# A minibinder at the paired phenylalanines of a PilZ domain protein

A loop phenylalanine, with a second immediately beside it, gave this site its character: an aromatic patch among helices rich in charged side chains. The target was a PilZ domain-containing protein from Gammaproteobacteria, and the binder was a helical minibinder of 66 residues.

Target sequence: MSIDQERRDFFRIEDEVTMQLTPQSAPVGNDTSPVDQLDSSLPEEFIILNQLRKLDNDSVQLMRSIQDKHRDIAQYFKTQNDKFELLSRYIANQLKDNFKLHQVNISGSGLKFHDSKDYPVNSNWHLKLLLYPDCYGFYCQTKVIQCEPKDKGFDVTLEFTNINTHDQDELVKHITRLQSQKLRKERLGH

Starting binder: MDELEDILRIAAENLSDEDFDEFTDAFYRILRRYRHDDFSESFEDLYDRLLPLLEEFFERVRRRSQ

In silico complex, binder last:
């Protein structure tokens, strides 16, 4: 694998995510309004969850400094953060009517999943994605680059075609965390 | 990507849970810069940044054992 492809793919890792795919440009009587162009916008729940995640990220170094010197105080703040995580999961659960849990193989540049529905190769789809456990939600545009029959359905591969830098950074951060947790479990679970 | 996973695995095997979490965050920040730079950086340049990071954390372990 070339270094350029490694820079774009990073790690590929199995994950369980909540996601929704919507066709890009809904052909409803050719009525293309500004509201239809806002399919890329995040639900208000995603916005709130992203703001909470951003505040947590901004405080990570401060929490480590506190933990090094004042372990009991750091444990108190961890408990408060655990409360916010519970509320975040409740907010994320409000999205379940329109979003489904999927097992995926995800990287910095794309996502692979299995579905009973076929997706035409080169078709474009709006992807709304929610990552766990931090409940970070984002939107991007994707293109189907592969759709192969397998078992009772199809293995579908998406390429992210329009993802902003902040969301891609958060995705790569999430994938790095998953890889590290996998390696830690291998150390501890032996 | 096997080499990057090997660096994480070495850190996971040898660092405390707290040090490994901090290492993972620093590892990510190096990768983030590597991903955002135009393709002027080689894989050797990435190693030149990651190996000193790993050594810094091993120095912490050595100092704590004294």
């Amino acid at each position: 694998m070339s270094i350029d492809q490694e820079r774009r793919d990073f790690f590929r890792i199995e994950d369980e995510v909540t996601m929704q795919l919507t066709p890009q440009s809904a052909p409803v009587g050719n009525d293309t309004s500004p509201v239809d162009q806002l399919d890329s916008s995040l639900p208000e729940e995603f916005i709130i969850l992203n703001q909470l995640r951003k505040l947590d990220n901004d405080s990570v170094q401060l929490m480590r400094s506190i933990q090094d010197k004042h372990r009991d105080i750091a444990q108190y703040f961890k408990t408060q953060n655990d409360k916010f995580e519970l509320l975040s999961r409740y907010i994320a659960n409000q999205l379940k009517d329109n979003f489904k849990l999927h097992q995926v193989n995800i990287s910095g540049s794309g996502l692979k999943f299995h579905d009973s529905k076929d997706y035409p190769v080169n078709s474009n789809w709006h992807l709304k994605l929610l990552l766990y456990p931090d409940c970070y939600g984002f939107y991007c545009q994707t293109k189907v680059i592969q759709c192969e029959p397998k078992d009772k359905g199809f293995d579908v591969t998406l390429e992210f075609t329009n993802i902003n830098t902040h969301d891609q950074d958060e995705l790569v951060k999430h994938i790095t965390r998953l890889q590290s947790q996998k390696l830690r479990k291998e150390r501890l679970g032996h | 990507m096997d080499e990057l996973e090997d660096i994480l695995r070495i850190a996971a095997e040898n660092l405390s849970d707290e040090d490994f979490d901090e290492f993972t965050d620093a590892f990510y920040r190096i990768l983030r810069r590597y991903r955002h730079d135009d393709f002027s950086e080689s894989f050797e340049d990435l190693y030149d940044r990651l190996l000193p990071l790993l050594e810094e954390f091993f120095e912490r372990v050595r100092r704590r054992s004294q």

All structures and binding outcomes described here came from computational prediction, not measurement. Each mutant was made from the running best, initially the starting binder, and compared with it. Replacements always refer to the binder.

## Along helix 2

For the R29F mutant, the interface was predicted to bind about as well as before. The arginine had made no lasting contact, whereas the phenylalanine lay against target V60 and Q61. However, the binder shifted, losing its D25 salt bridge to target R177 and some packing on target R7 and V172. Gain and loss may have cancelled, and the replacement was not kept.

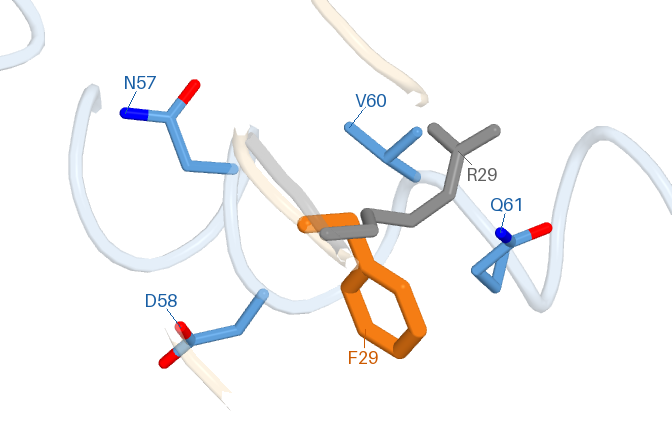
R29F near target V60 and Q61, with the old binder overlaid on the new pose, the old side chain gray, the new one orange and target residues blue. Here and below, any dashes link polar atoms that lie close in one sampled model; the text counts only contacts that most of the models share.

Y28F, I30P, Y34F and D37E together lowered predicted affinity and were dropped. Binder Y28 had hydrogen-bonded to the backbone of target D169, while binder Y34 and D37 had engaged target R7. The mutant could not be placed reliably. Losing the Y28 hydroxyl and putting proline inside a helix were both plausible costs, but neither was isolated.

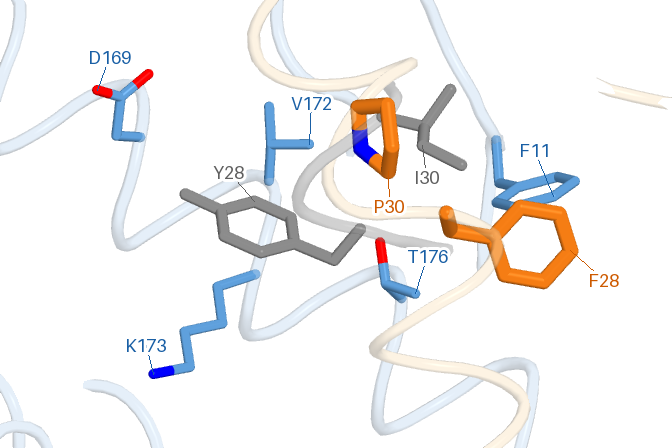
Y28F and I30P overlaid on the earlier pose, with target F11, D169, V172 and K173.

With A26G and L31M, modelled binding came out weaker than for the running best, which stood. Binder L31 had rested against target F10, and A26 had no regular partner. Glycine tends to loosen helices, but the mutant's position was too uncertain to assign blame.

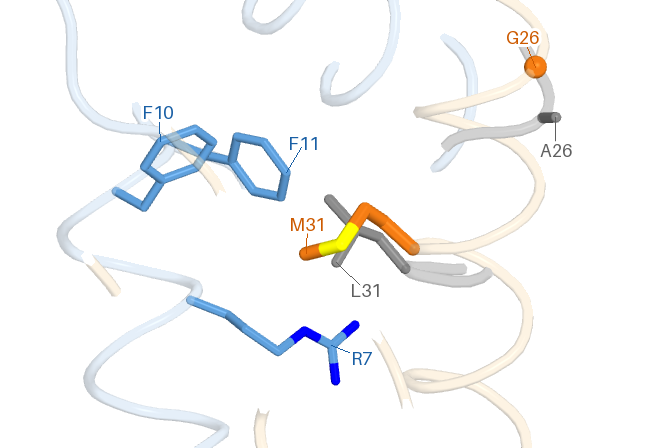
L31M and A26G, with target R7, F10 and F11.

For E5Q with T24L, predicted binding was lower, and the pair was discarded. Binder E5 had hydrogen-bonded to target Q179, and binder T24 to target S180. No dependable arrangement emerged. Leucine is bulkier than threonine and lacks its hydroxyl, so it may have suited the serine poorly.

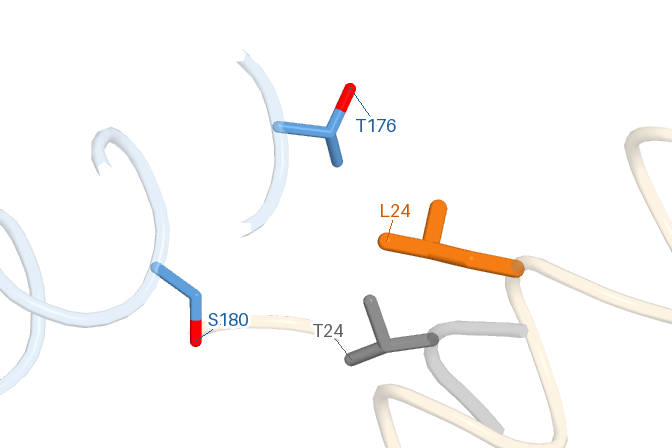
T24L beside target T176 and S180.

## The N-terminus and the aromatic patch

With M1S and S42T, predicted affinity rose, and this mutant became the running best. The binder's first methionine had leaned on target E6 and F10. Serine instead hydrogen-bonded to E6 and paired backbone to backbone with F10. Binder T42 touched target I3, where S42 had lacked a partner, although binder R35 lost contact with target V172. Either new attachment could have supplied the gain.

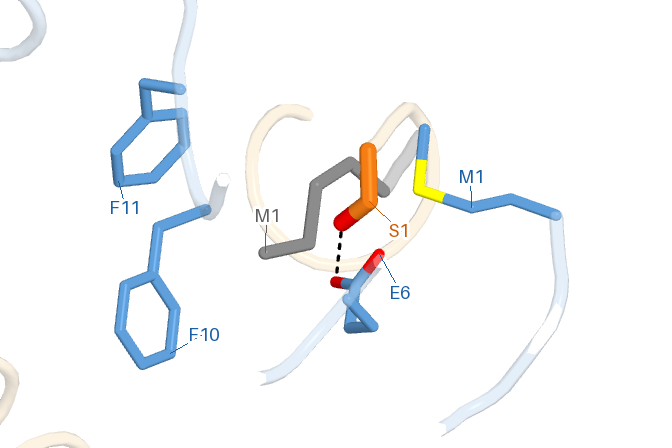
M1S beside target E6, F10 and F11.

For L31M alone, the interface was predicted to bind far worse, and leucine stayed. Its contact with target F10 gave way to no well-defined complex. Methionine is also hydrophobic, though longer and more flexible, and the contacts did not explain so large a loss.

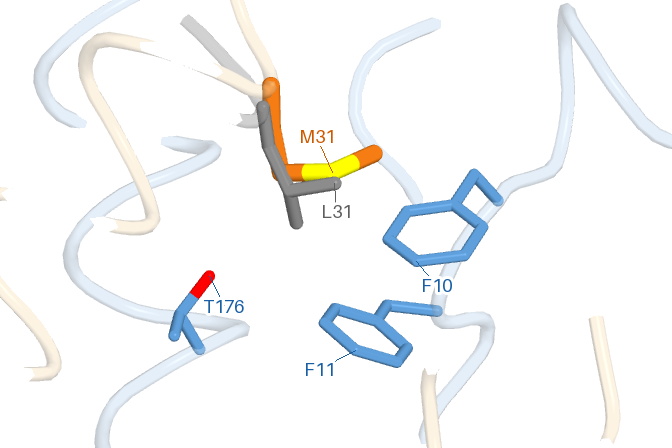
L31M with target F10, F11 and T176.

## The loop after helix 2 and its neighbours

E41A raised predicted affinity greatly and was carried forward. The binder's loop glutamate had only grazed target R7, the alanine made no persistent contact, and binder H36 lost its touch on target T165. These contacts did not account for the gain. An effect on the loop's conformation was one possibility.

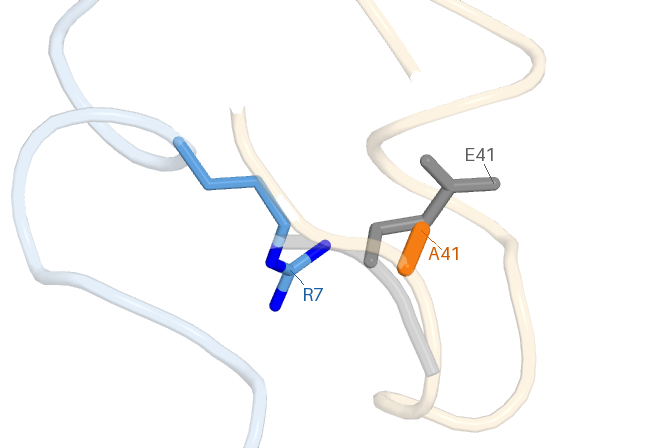
E41A near target R7.

With L31M tried on this new background, computed binding came out far weaker than for the running best, which was retained. Leucine had again lain against target F10, and the methionine mutant again had no trustworthy placement to reveal a cause.

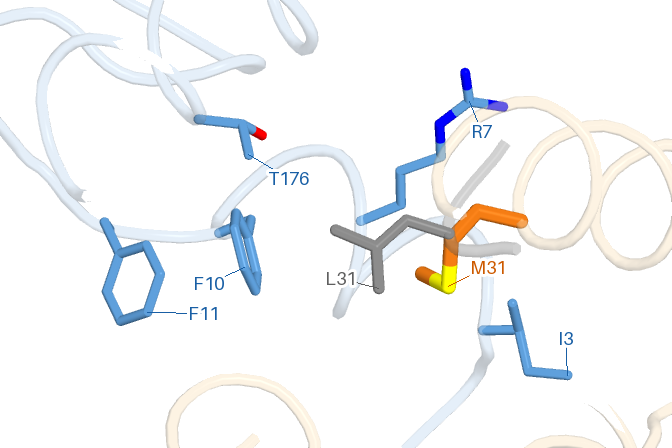
L31M with target R7, F10, F11 and T176.

For L4I, L8M, F39Y and A41D together, predicted binding was much lower, and none was kept. Binder L4 had covered target F10 and F11, binder L8 had met target F11, Q179 and L183, and binder F39 had lain along target R7. The mutant's pose was unresolved. Reshaping the leucines or returning an acid to position 41 might each have been costly.

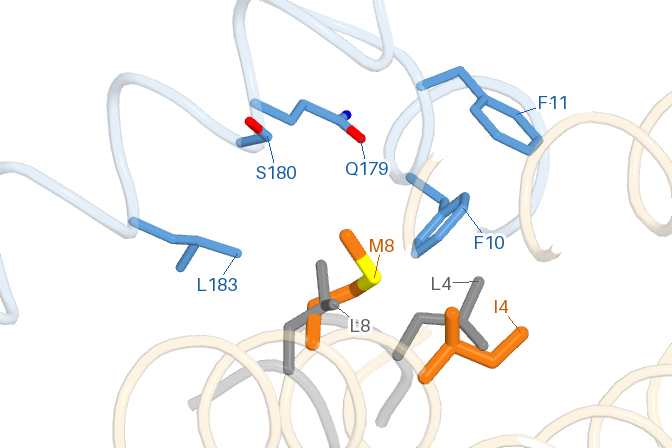
L8M and L4I with target F10, F11, Q179 and L183.

With R35Y, H36Y, F39T and F43N, expected affinity fell steeply, and the set was rejected. Binder R35 had contacted target R7, F10 and Q168 and formed a salt bridge with target D169, which also hydrogen-bonded to binder H36. No convincing complex was modelled. Tyrosine could not supply arginine's charge, but the loss of two binder phenylalanines may also have mattered.

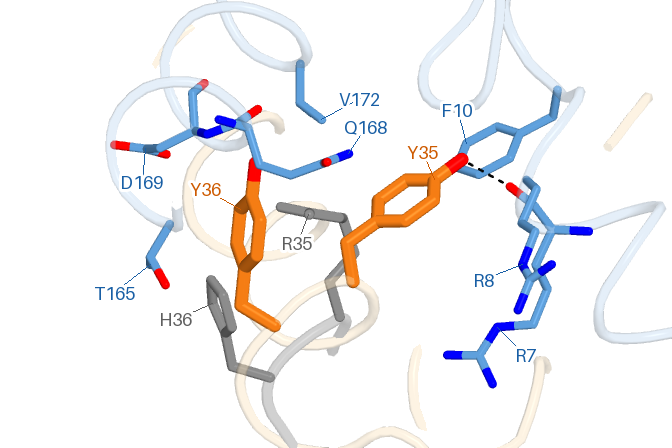
R35Y and H36Y with target R7, F10, Q168 and D169.

## The target's C-terminal helix and nearby charges

For the mutant carrying F20E and F43N, the interface was predicted to bind far worse, leaving the running best unchanged. Binder F20 had packed against target S180 and R184, while F43 now had no stable target contact. The mutant's placement was uncertain. Glutamate might have paired with the arginine, but both replacements removed hydrophobic surface, possibly needed for folding as well as contact.

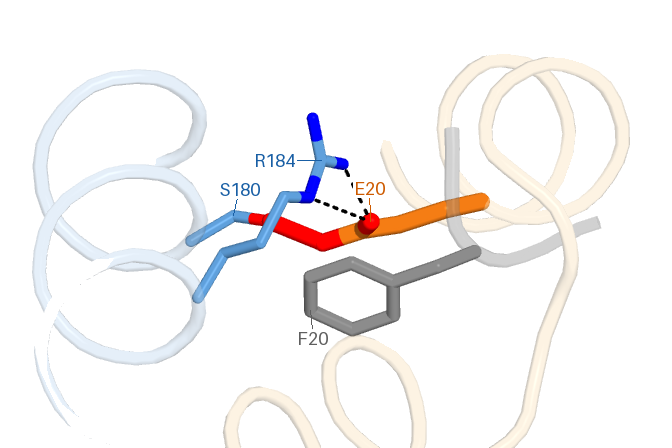
F20E beside target S180 and R184.

E18D sharply reduced predicted affinity and was set aside. In the running best, binder E18 sat near the like charge of target D68, although in the starting design it had engaged target Q67 and R71. The mutant yielded no reliable geometry. Since the charge was conserved, aspartate's shorter reach or poorer helix propensity was a plausible cause.

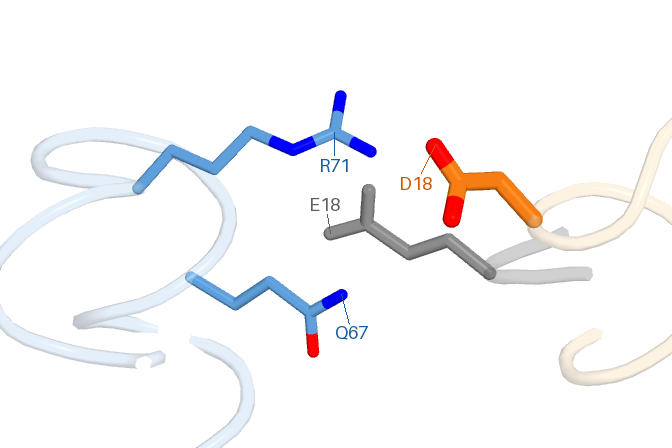
E18D near target Q67 and R71.

With L4I, E5S, A12W and R32Y, modelled binding came out far weaker than for the running best, and all were dropped. Binder L4 had served the aromatic patch, E5 and A12 had both touched target L183, and binder R32 had formed a salt bridge with target D169. The new contacts could not be established. Tryptophan may have crowded a close approach, and tyrosine gave up the charge pair.

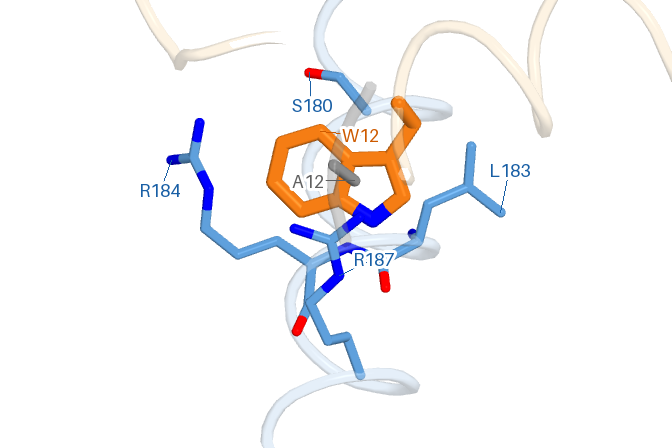
A12W with target S180, L183, R184 and R187.

For T24N with S40D, predicted binding was much lower, and neither was adopted. Binder T24 had nestled against target R177 and S180, hydrogen-bonding to the latter, whereas binder S40 had no consistent partner. The mutant found no clear seat. Like the earlier leucine, asparagine lacked threonine's compact shape and hydroxyl, though the added loop charge was another possible cause.

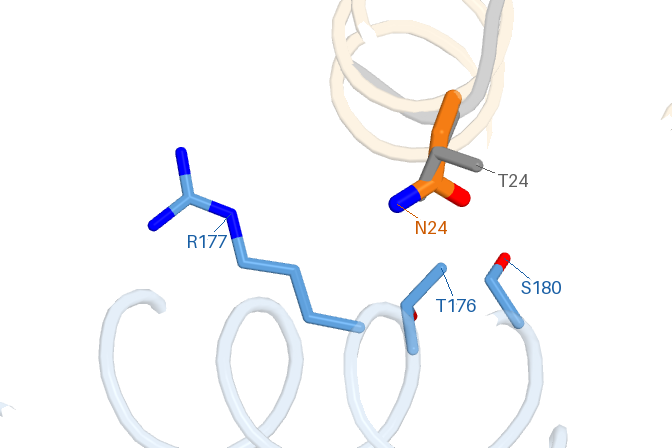
T24N overlaid on the earlier pose, with target T176, R177 and S180.

With S16N, F20L, R29N and L31M, predicted affinity rose, giving a new running best. Binder M31 reached target F10, F11 and T176, where leucine had met only F10. Binder L20 kept the contact with target R184 but lost S180. Position 16 exchanged a backbone hydrogen bond to R184 for a glancing contact, and position 29 no longer brushed target Q61. Elsewhere, binder E13, E18 and T24 gained contacts with target R187, Q67 and T176, respectively. Because L31M alone had twice been strongly unfavourable, its fit here probably depended on the accompanying replacements.

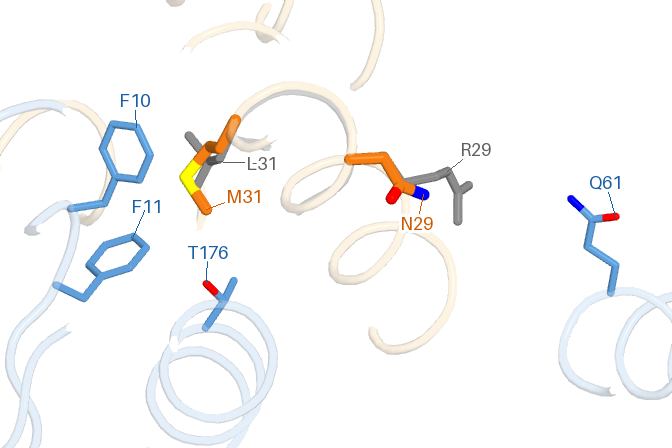
L31M and R29N with target F10, F11, Q61 and T176.

## The assembled interface

That mutant was the best overall, with a confidently modelled interface and far stronger predicted binding than the start. It carried M1S, S16N, F20L, R29N, L31M, E41A and S42T.

Final binder: SDELEDILRIAAENLNDEDLDEFTDAFYNIMRRYRHDDFSATFEDLYDRLLPLLEEFFERVRRRSQ

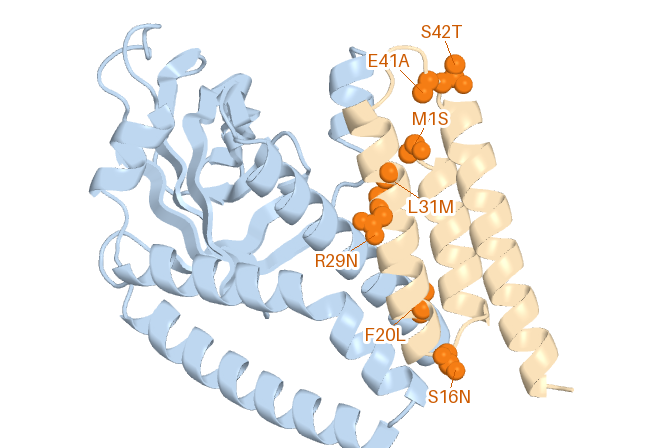
The final complex, with the target pale blue, the binder pale orange and side chains that differ from the start as orange spheres.

The predictions favored hydrophobic cover for target F10 and F11, supplied by binder L4, L8, F27 and position 31. Along the target's C-terminal helix, they favored a small residue at binder position 12, a hydrophobic one at 20 and threonine at 24, facing target S180.

Around this core, the preferred designs paired complementary groups. Binder D17, E18 and D25 met target arginines, binder R32, R35 and H36 surrounded target D169, and binder Y28 hydrogen-bonded to that residue's backbone. Alanine was preferred to glutamate at binder position 41, and serine at 1 was favored together with threonine at 42.

The clearest things to avoid were shortening binder E18 to aspartate and introducing M31 on its own. With less certainty, since they came in groups, the predictions also disfavored proline or glycine in helix 2, bulk at position 12, and tyrosines in place of the binder residues surrounding target D169.